The target is a PapG chaperone-binding domain-containing protein from Serratia.

Target sequence: MPGGAQCVAPEVSQNICDIRKRLIELNHGRLRAEEINGNAATAQLTVVCTMPFTVPVMSADRSGDLYFNGGKQFRSELKINGVDIGTGLVVKTNSAGTPLTLTSTLAGYDGSVGEFQGSKIIIVSLP

Starting minibinder sequence: NPPPPFFLLLMVNVRPPLNGRSRRSAARRERLRKLAAAVELVHRNARNIRSAEQRREDGRDIAIFTLRDGSRFIINLDDGDVEVERPQ

Folding the sequences together gives this model.
């Protein structure tokens, strides 16, 4: 490493942890009205760190609920390893990576018709 | 000198029944493409981002990423449009 400047490896971010996918879809598919409440979809998230670390994972707005169409009833209840993502959880991980399961469970169906979509920002903080 | 946080965009979808060709499918793919590009923009700047918020504002769902210099990336999560706001 040169003596005059801090050397950062080329092409490597300055983060010691990483997430392989930064956009994840939880697709419930095509549902009849009677299939909506309680329907669940899952996806996987893997957190990898170059050395052992403990990192919190939670939603940016500290809510586990994703409301559809700007409403206050029909929603996805979002969990990570069975824990509400608004509360979040602390993950111990390392260079081998730690898989986490994201689950979306639909609730409060209000009789709306059509397509429903929503988004949630999840933060992985470093200590 | 804390390391910067990581951010993940999680999308939840419930699709309507098929009715032949759907304009909503093409619009959905375009929204996904724009959101993916927005997330990539955020991550290209990750070491300069100090915070993230999500809130509903004027009937729109937005994510706000504040950079260390006070500038902001504002992402409309409904359509993937990005606004860059200078420091205040």
């Amino acid at each position: 490493m040169p003596g005059g400047a801090q050397c950062v490896a080329p092409e490597v971010s300055q983060n010691i942890c990483d997430i392989r996918k930064r956009l994840i879809e939880l697709n419930h598919g095509r549902l009849r009205a009677e299939e909506i409440n309680g329907n669940a979809a899952t996806a996987q998230l893997t957190v990898v760190c170059t050395m052992p670390f403990t990192v919190p994972v939670m939603s940016a707005d500290r809510s586990g609920d994703l409301y559809f169409n700007g409403g206050k009833q029909f929603r996805s209840e979002l969990k990570i390893n069975g824990v509400d993502i608004g509360t979040g959880l602390v993950v111990k991980t390392n260079s081998a990576g730690t898989p986490l399961t994201l689950t979306s469970t639909l609730a409060g169906y209000d009789g709306s018709v059509g397509e429903f979509q929503g988004s949630k920002i999840i933060i992985v903080s470093l200590p | 000198n804390p390391p910067p946080p990581f951010f993940l965009l999680l999308m939840v979808n419930v699709r309507p029944p098929l009715n032949g060709r759907s304009r909503r499918s093409a619009a959905r793919r375009e929204r996904l493409r724009k959101l993916a590009a927005a997330v990539e923009l955020v991550h290209r700047n990750a070491r300069n981002i100090r915070s993230a918020e999500q809130r509903r504002e004027d009937g729109r769902d937005i994510a706000i990423f504040t950079l260390r210099d006070g500038s902001r990336f504002i992402i409309n999560l409904d359509d993937g449009d990005v606004e860059v706001e200078r420091p205040q």

All structures and outcomes described here are computed predictions, plausible but unverified by measurement.

The first candidate is L8V+R15D. On the binder's first strand, L8 packs against target R22, I24, L45 and I122, while R15, in the following loop, lies against the like charge of target R30. The pair is predicted to be advantageous and becomes the running best. V8 keeps the backbone hydrogen bond to target I122 and reaches I19, and D15 rests on target G29 and R30. Valine suits a strand and aspartate should relieve the repulsion, but neither can be credited alone.

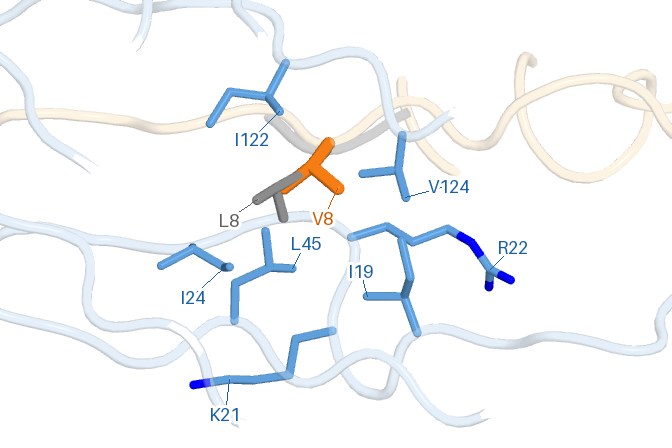
L8V beside target I19, R22, I24 and I122, with the old side chain gray, the new one orange and target residues blue. Only one of the repeated predictions is pictured each time, with dashes for its possible hydrogen bonds; the text goes by what most predictions agree on, which may be fewer bonds.

P16R replaces a loop proline that packs on target G114 and E115 and makes a backbone hydrogen bond to R30. The edit is predicted to be tolerated, leaving the running best unchanged. Arginine reaches target R32, A33, I36 and V113 and hydrogen-bonds to Y109 and G114. Lost contacts at binder N13 and D15, or a looser loop, may offset these gains.

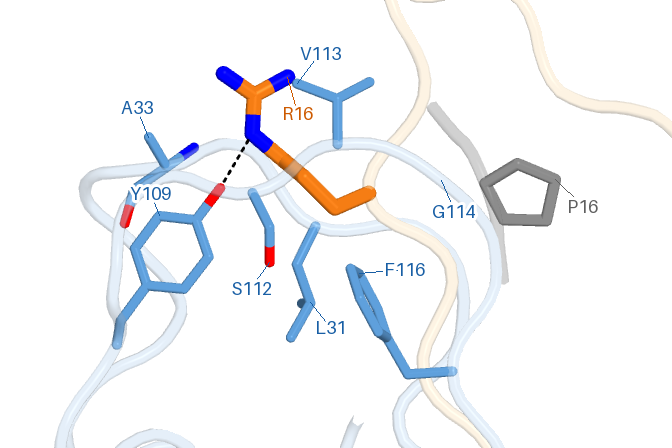
P16R with target A33, Y109, V113 and G114.

Near the binder's N-terminus, P4E changes a proline that only grazes target L126. The prediction is neutral, and the edit is not kept. Glutamate finds no stable partner, suggesting that this position contributes little.

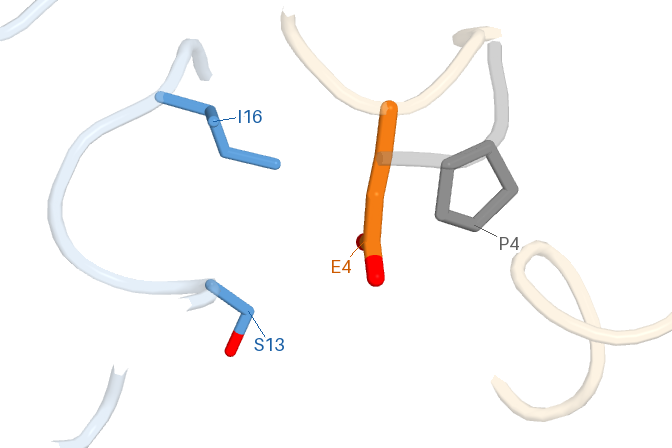
P4E with target S13 and I16.

V14A shortens the end residue of the binder's first strand, which packs against target H28, L106 and F116. This is predicted to be damaging and is dropped. Alanine preserves the backbone bond and packing with target F116 but loses the other two partners, probably leaving a largely hydrophobic site underfilled.

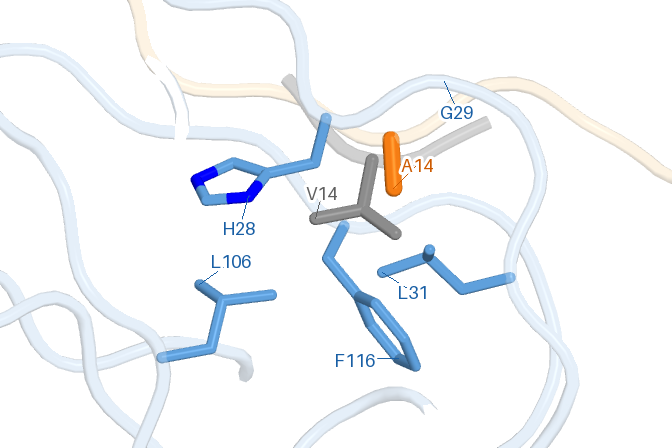
V14A among target H28, L106 and F116.

L18Y alters a binder loop residue that lies against target R30. The exchange is predicted to be tolerated but is not retained. Tyrosine scarcely meets the arginine, so the original contact seems dispensable.

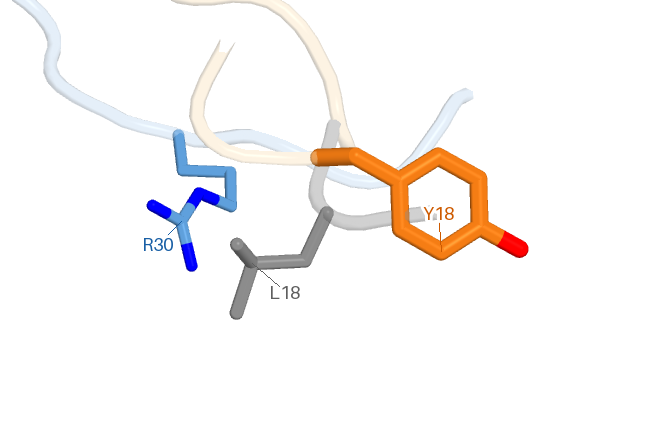
L18Y near target R30.

In M11R+L77N, the binder's strand methionine packs on target L23, and its loop leucine on target S119. Together the edits are predicted to be damaging, and both are discarded. R11 keeps its backbone bonds to target I24 and L26 but leaves L23, hydrogen-bonding to Q117 and S119, while N77 still touches S119. The new polar bonds may not repay the loss of two hydrophobic side chains.

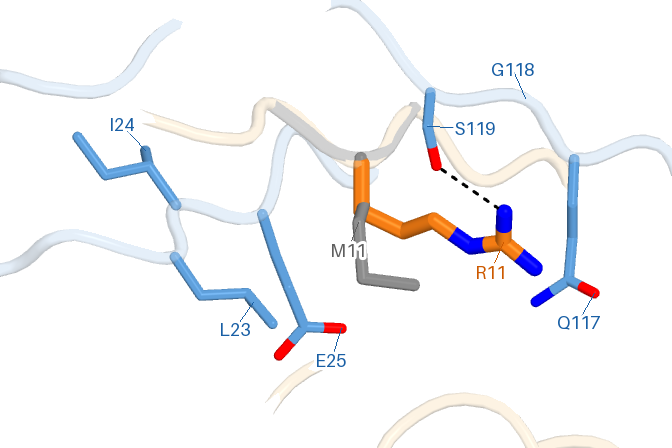
M11R with target L23, Q117 and S119.

The next candidate is V12L+Q54M. Binder V12 sits among target L26, L66, F68 and S104, and Q54, on the second strand, hydrogen-bonds to the backbone of target S119 and I121. A strongly damaging effect is predicted, so the running best stands. L12 trades target S104 for H28 and S76, and M54 touches target D61 and I121 without the hydrogen bonds. Crowding at position 12, the missing bonds, or both could be responsible.

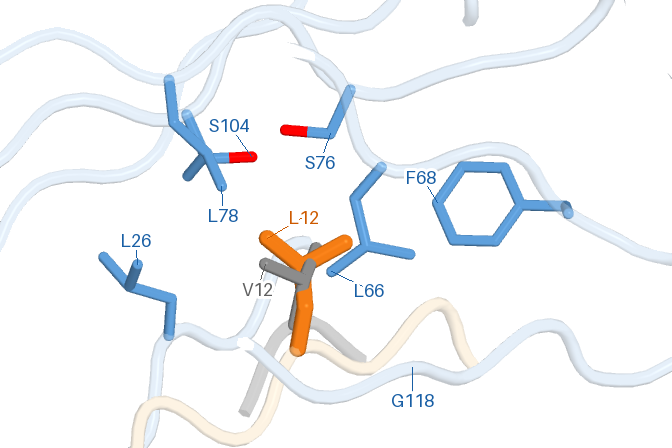
V12L among target L26, L66, F68 and S104.

H43D edits the binder's helix, where histidine packs against target R22 and hydrogen-bonds to it. It is predicted to be tolerated and is not carried forward. Aspartate forms a salt bridge with the same arginine, apparently exchanging one polar interaction for another of similar worth.

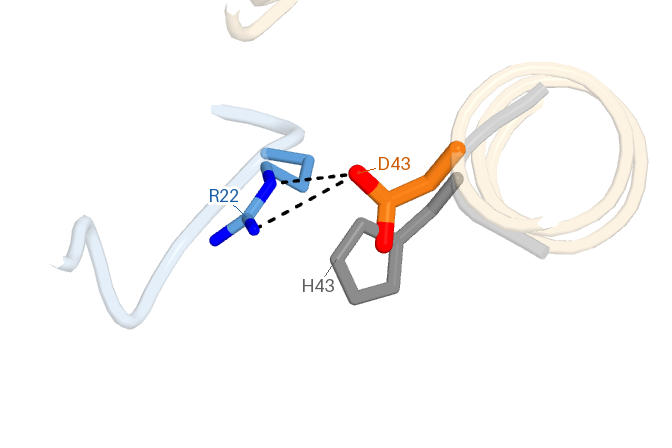
H43D facing target R22.

F7Y adds a hydroxyl to a first-strand ring that lies on target I123. The edit is predicted to be advantageous and joins the running best. Tyrosine packs on the same residue, while binder F6 gains contact with target V124 and binder V12 with target S76. The strand may seat slightly differently, although no contact of the hydroxyl explains the gain.

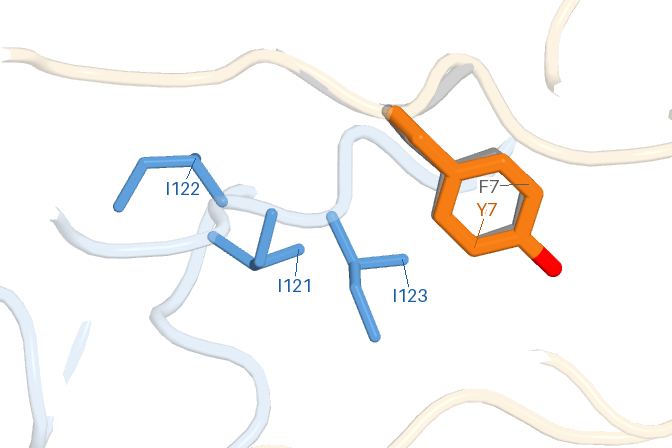
F7Y beside target I121, I122 and I123.

F6L+P16R changes a strand phenylalanine covering target C17, D18, I19, V124 and L126, together with the loop proline on target E115. The combination is predicted to be tolerated, and neither edit is kept. L6 loses only target L126, and R16 again bonds to target Y109 and G114. A smaller hydrophobic residue seems adequate at position 6, at least in this pairing.

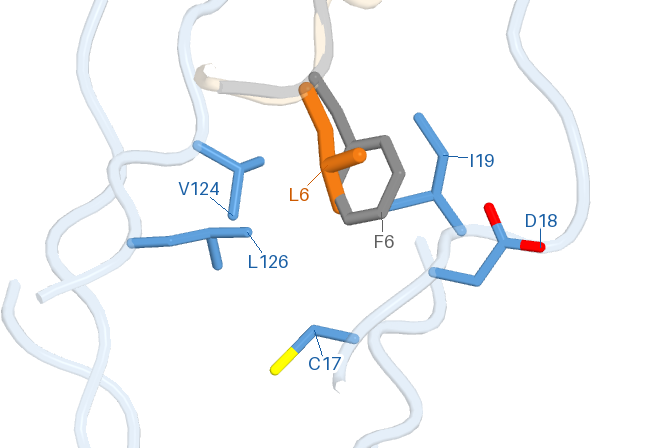
F6L with target C17, D18, I19, V124 and L126.

P16R+A36R pairs replacement of the proline on target E115 with an edit to a helix alanine at the fringe of target L23. No appreciable change is predicted, and the running best remains. Binder R36 stays marginal. R16 spreads over target A33, Y109 and F116, but binder R31 loses its salt bridge to target E115, which may cancel any benefit.

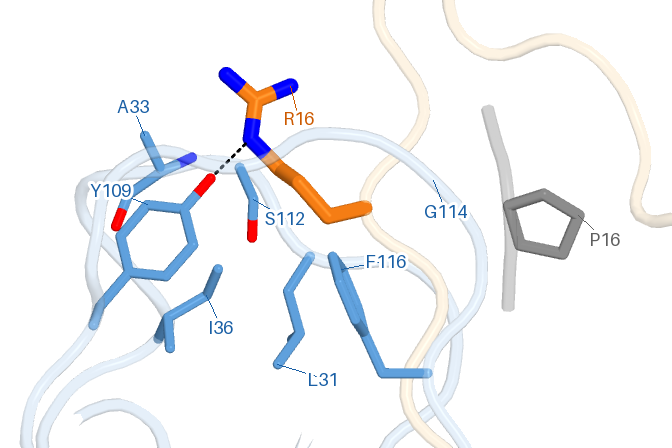
P16R with target A33, Y109 and F116, the old binder laid onto the new pose.

In L9I+D61V, binder L9 packs on target L23 and I121 and pairs through its backbone with R22 and I24, whereas binder D61, on the third strand, hardly reaches target S119. This candidate is predicted to be damaging and is set aside. Both new residues reproduce the old contacts, so the interface offers no clear explanation.

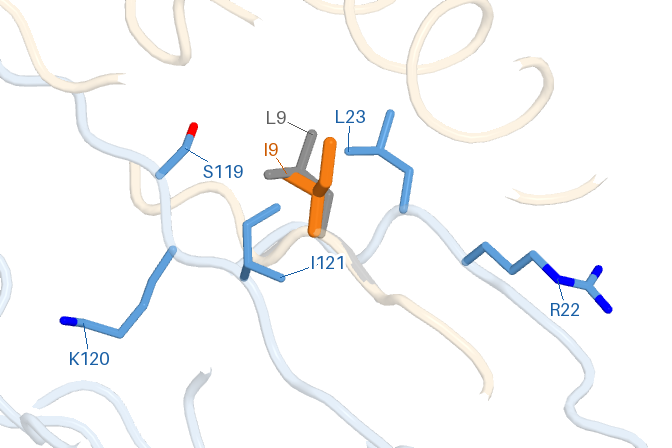
L9I with target R22, L23 and I121.

P5M+R31S replaces a binder loop proline resting on target I123 and a helix arginine that forms a salt bridge with target E115 and packs on Q117. The predicted effect is damaging, and the pair is rejected. M5 adds contact with target S125, but S31 has no steady partner. Serine's short reach is a plausible cause, though binder P3, F6 and Q54 also lose contacts.

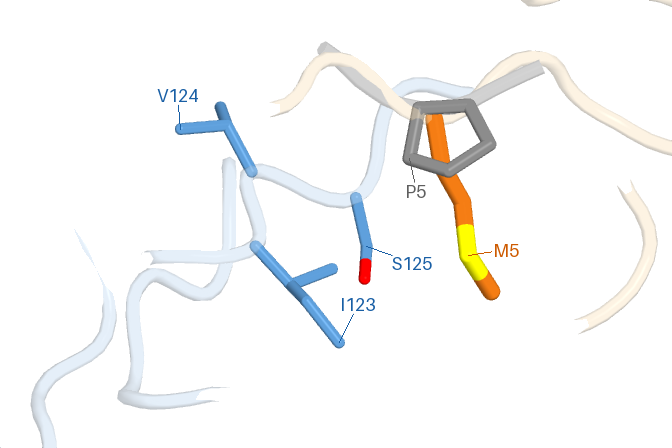
P5M beside target I123, V124 and S125.

P16R now comes alone in the Y7 background, again removing the proline that touches target E115. It is predicted to be tolerated and is not adopted. Arginine bonds to target Y109 and G114, while binder R31 exchanges its bridge to target E115 for a hydrogen bond to S119. The loop appears to have two arrangements of similar value.

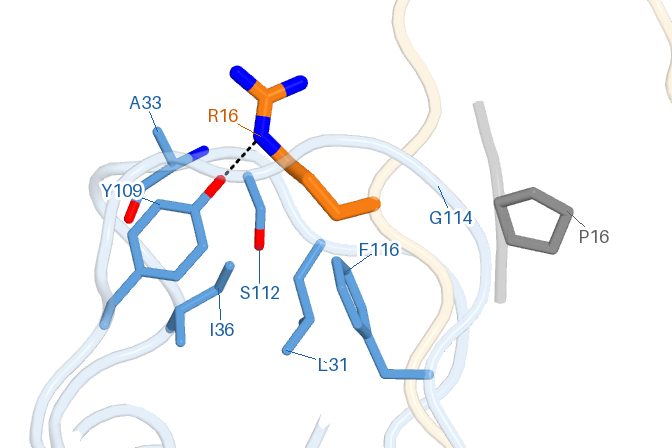
P16R with target Y109, G114 and F116, the old binder laid onto the new pose.

L9I, on its own, changes the binder leucine lying on target L23 and I121. The prediction is that it is tolerated, and the running best is unaltered. Isoleucine keeps the packing and backbone bonds. This points to D61V, or its combination with L9I, as the earlier liability, perhaps through an effect on the binder's own fold.

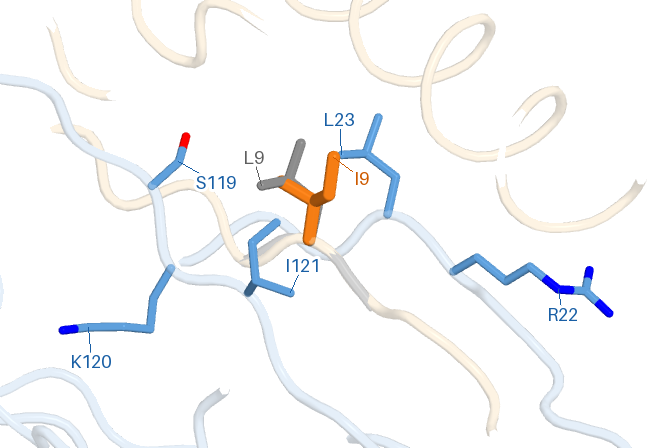
L9I among target R22, L23 and I121.

Q54W+A63W enlarges two binder strand residues: the glutamine bonded to the backbone of target S119 and I121, and an alanine packed on I121. The pair is predicted to be severely damaging and is discarded. W54 loses those bonds and touches target D61, while W63 stays on target I121, which binder L9 no longer contacts. Excess bulk may contribute, and Q54M forfeited the same bonds, but neither candidate isolates position 54.

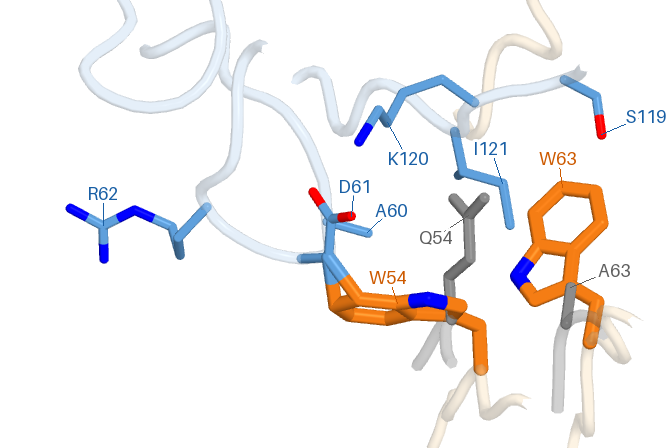
Q54W+A63W with target D61, S119, K120 and I121.

Y7I+V8L alters the binder tyrosine on target I123 and the valine on target R22 and I24. These edits are predicted to be damaging and are not kept. I7 only brushes the target, and L8 touches target I19, R22 and I122 but not I24. Loss of the ring's broad face, a poorer fit of leucine, or both may account for this.

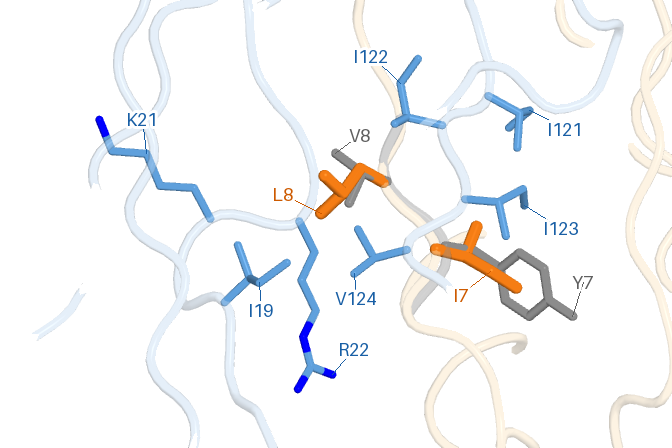
Y7I+V8L with target I19, R22, I122 and I123.

F6W+V14L enlarges both ends of the binder's first strand, where F6 covers target C17, D18, I19, V124 and L126 and V14 meets target H28, L106 and F116. The prediction is again damaging, and both edits are dropped. W6 loses packing on target V124, and L14 leaves target L106 for L31, I36 and F74. Either larger residue may fit less snugly despite the added reach.

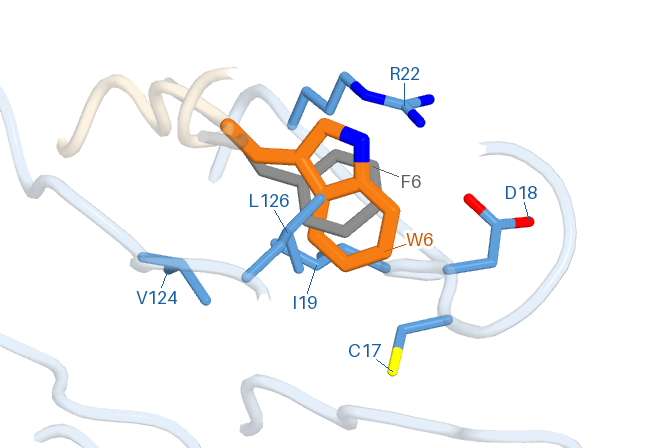
F6W with target C17, D18, I19, V124 and L126.

R31E reverses the charge of the helix arginine that bridges to target E115 and packs on Q117. It is predicted to be damaging, so arginine stays. Glutamate makes only glancing contact with target Q117. Because tolerated candidates also lose the bridge, the cost more likely reflects the weakened packing, as with serine, perhaps compounded by repulsion from target E115.

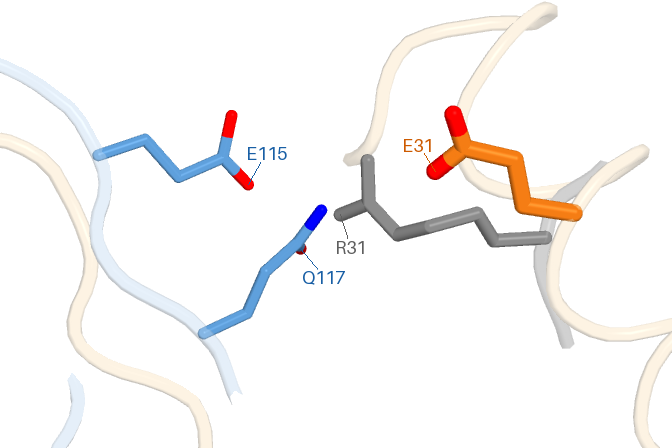
R31E near target E115 and Q117.

The best design overall carries F7Y+L8V+R15D. It is predicted to be far better than the start, and its interface is modelled with confidence.

Final minibinder sequence: NPPPPFYVLLMVNVDPPLNGRSRRSAARRERLRKLAAAVELVHRNARNIRSAEQRREDGRDIAIFTLRDGSRFIINLDDGDVEVERPQ

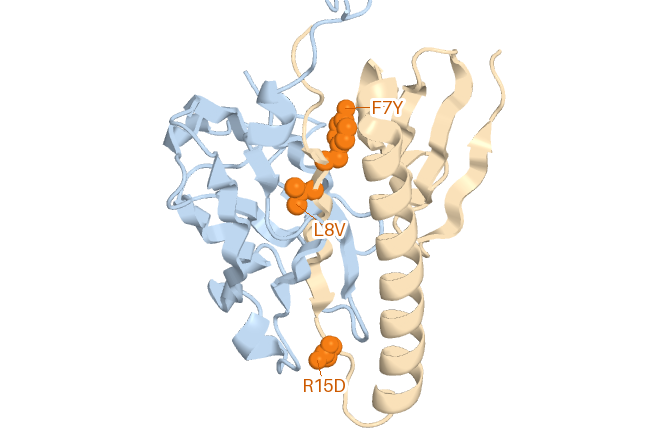
The final complex, with the target pale blue, the binder pale orange and side chains that differ from the start as orange spheres.

For this target, the predictions favor a binder strand, residues 6 to 14, that pairs through its backbone with target R22 to H28 on one side and F116 to V124 on the other. Its side chains are mostly hydrophobic: phenylalanine or perhaps leucine at 6, tyrosine at 7 over target I123, leucine or isoleucine at 9, leucine at 10, methionine at 11, and compact valines at 8, 12 and 14. Around the strand, the favored design places aspartate at 15 beside target R30, arginine at 31 against target E115 and Q117, and glutamine at 54 to bond with the target's backbone. Several of these preferences rest on paired edits and remain tentative.

Binder positions 4, 16, 18, 36 and 43 accept the replacements tried without predicted gain. The predictions argue against shrinking position 14 to alanine or placing an acid at 31. Less certainly, they disfavor larger residues at 12, 14 and 63, polar ones at 11 and 77, valine at 61, and side chains at 54 that give up its hydrogen bonds.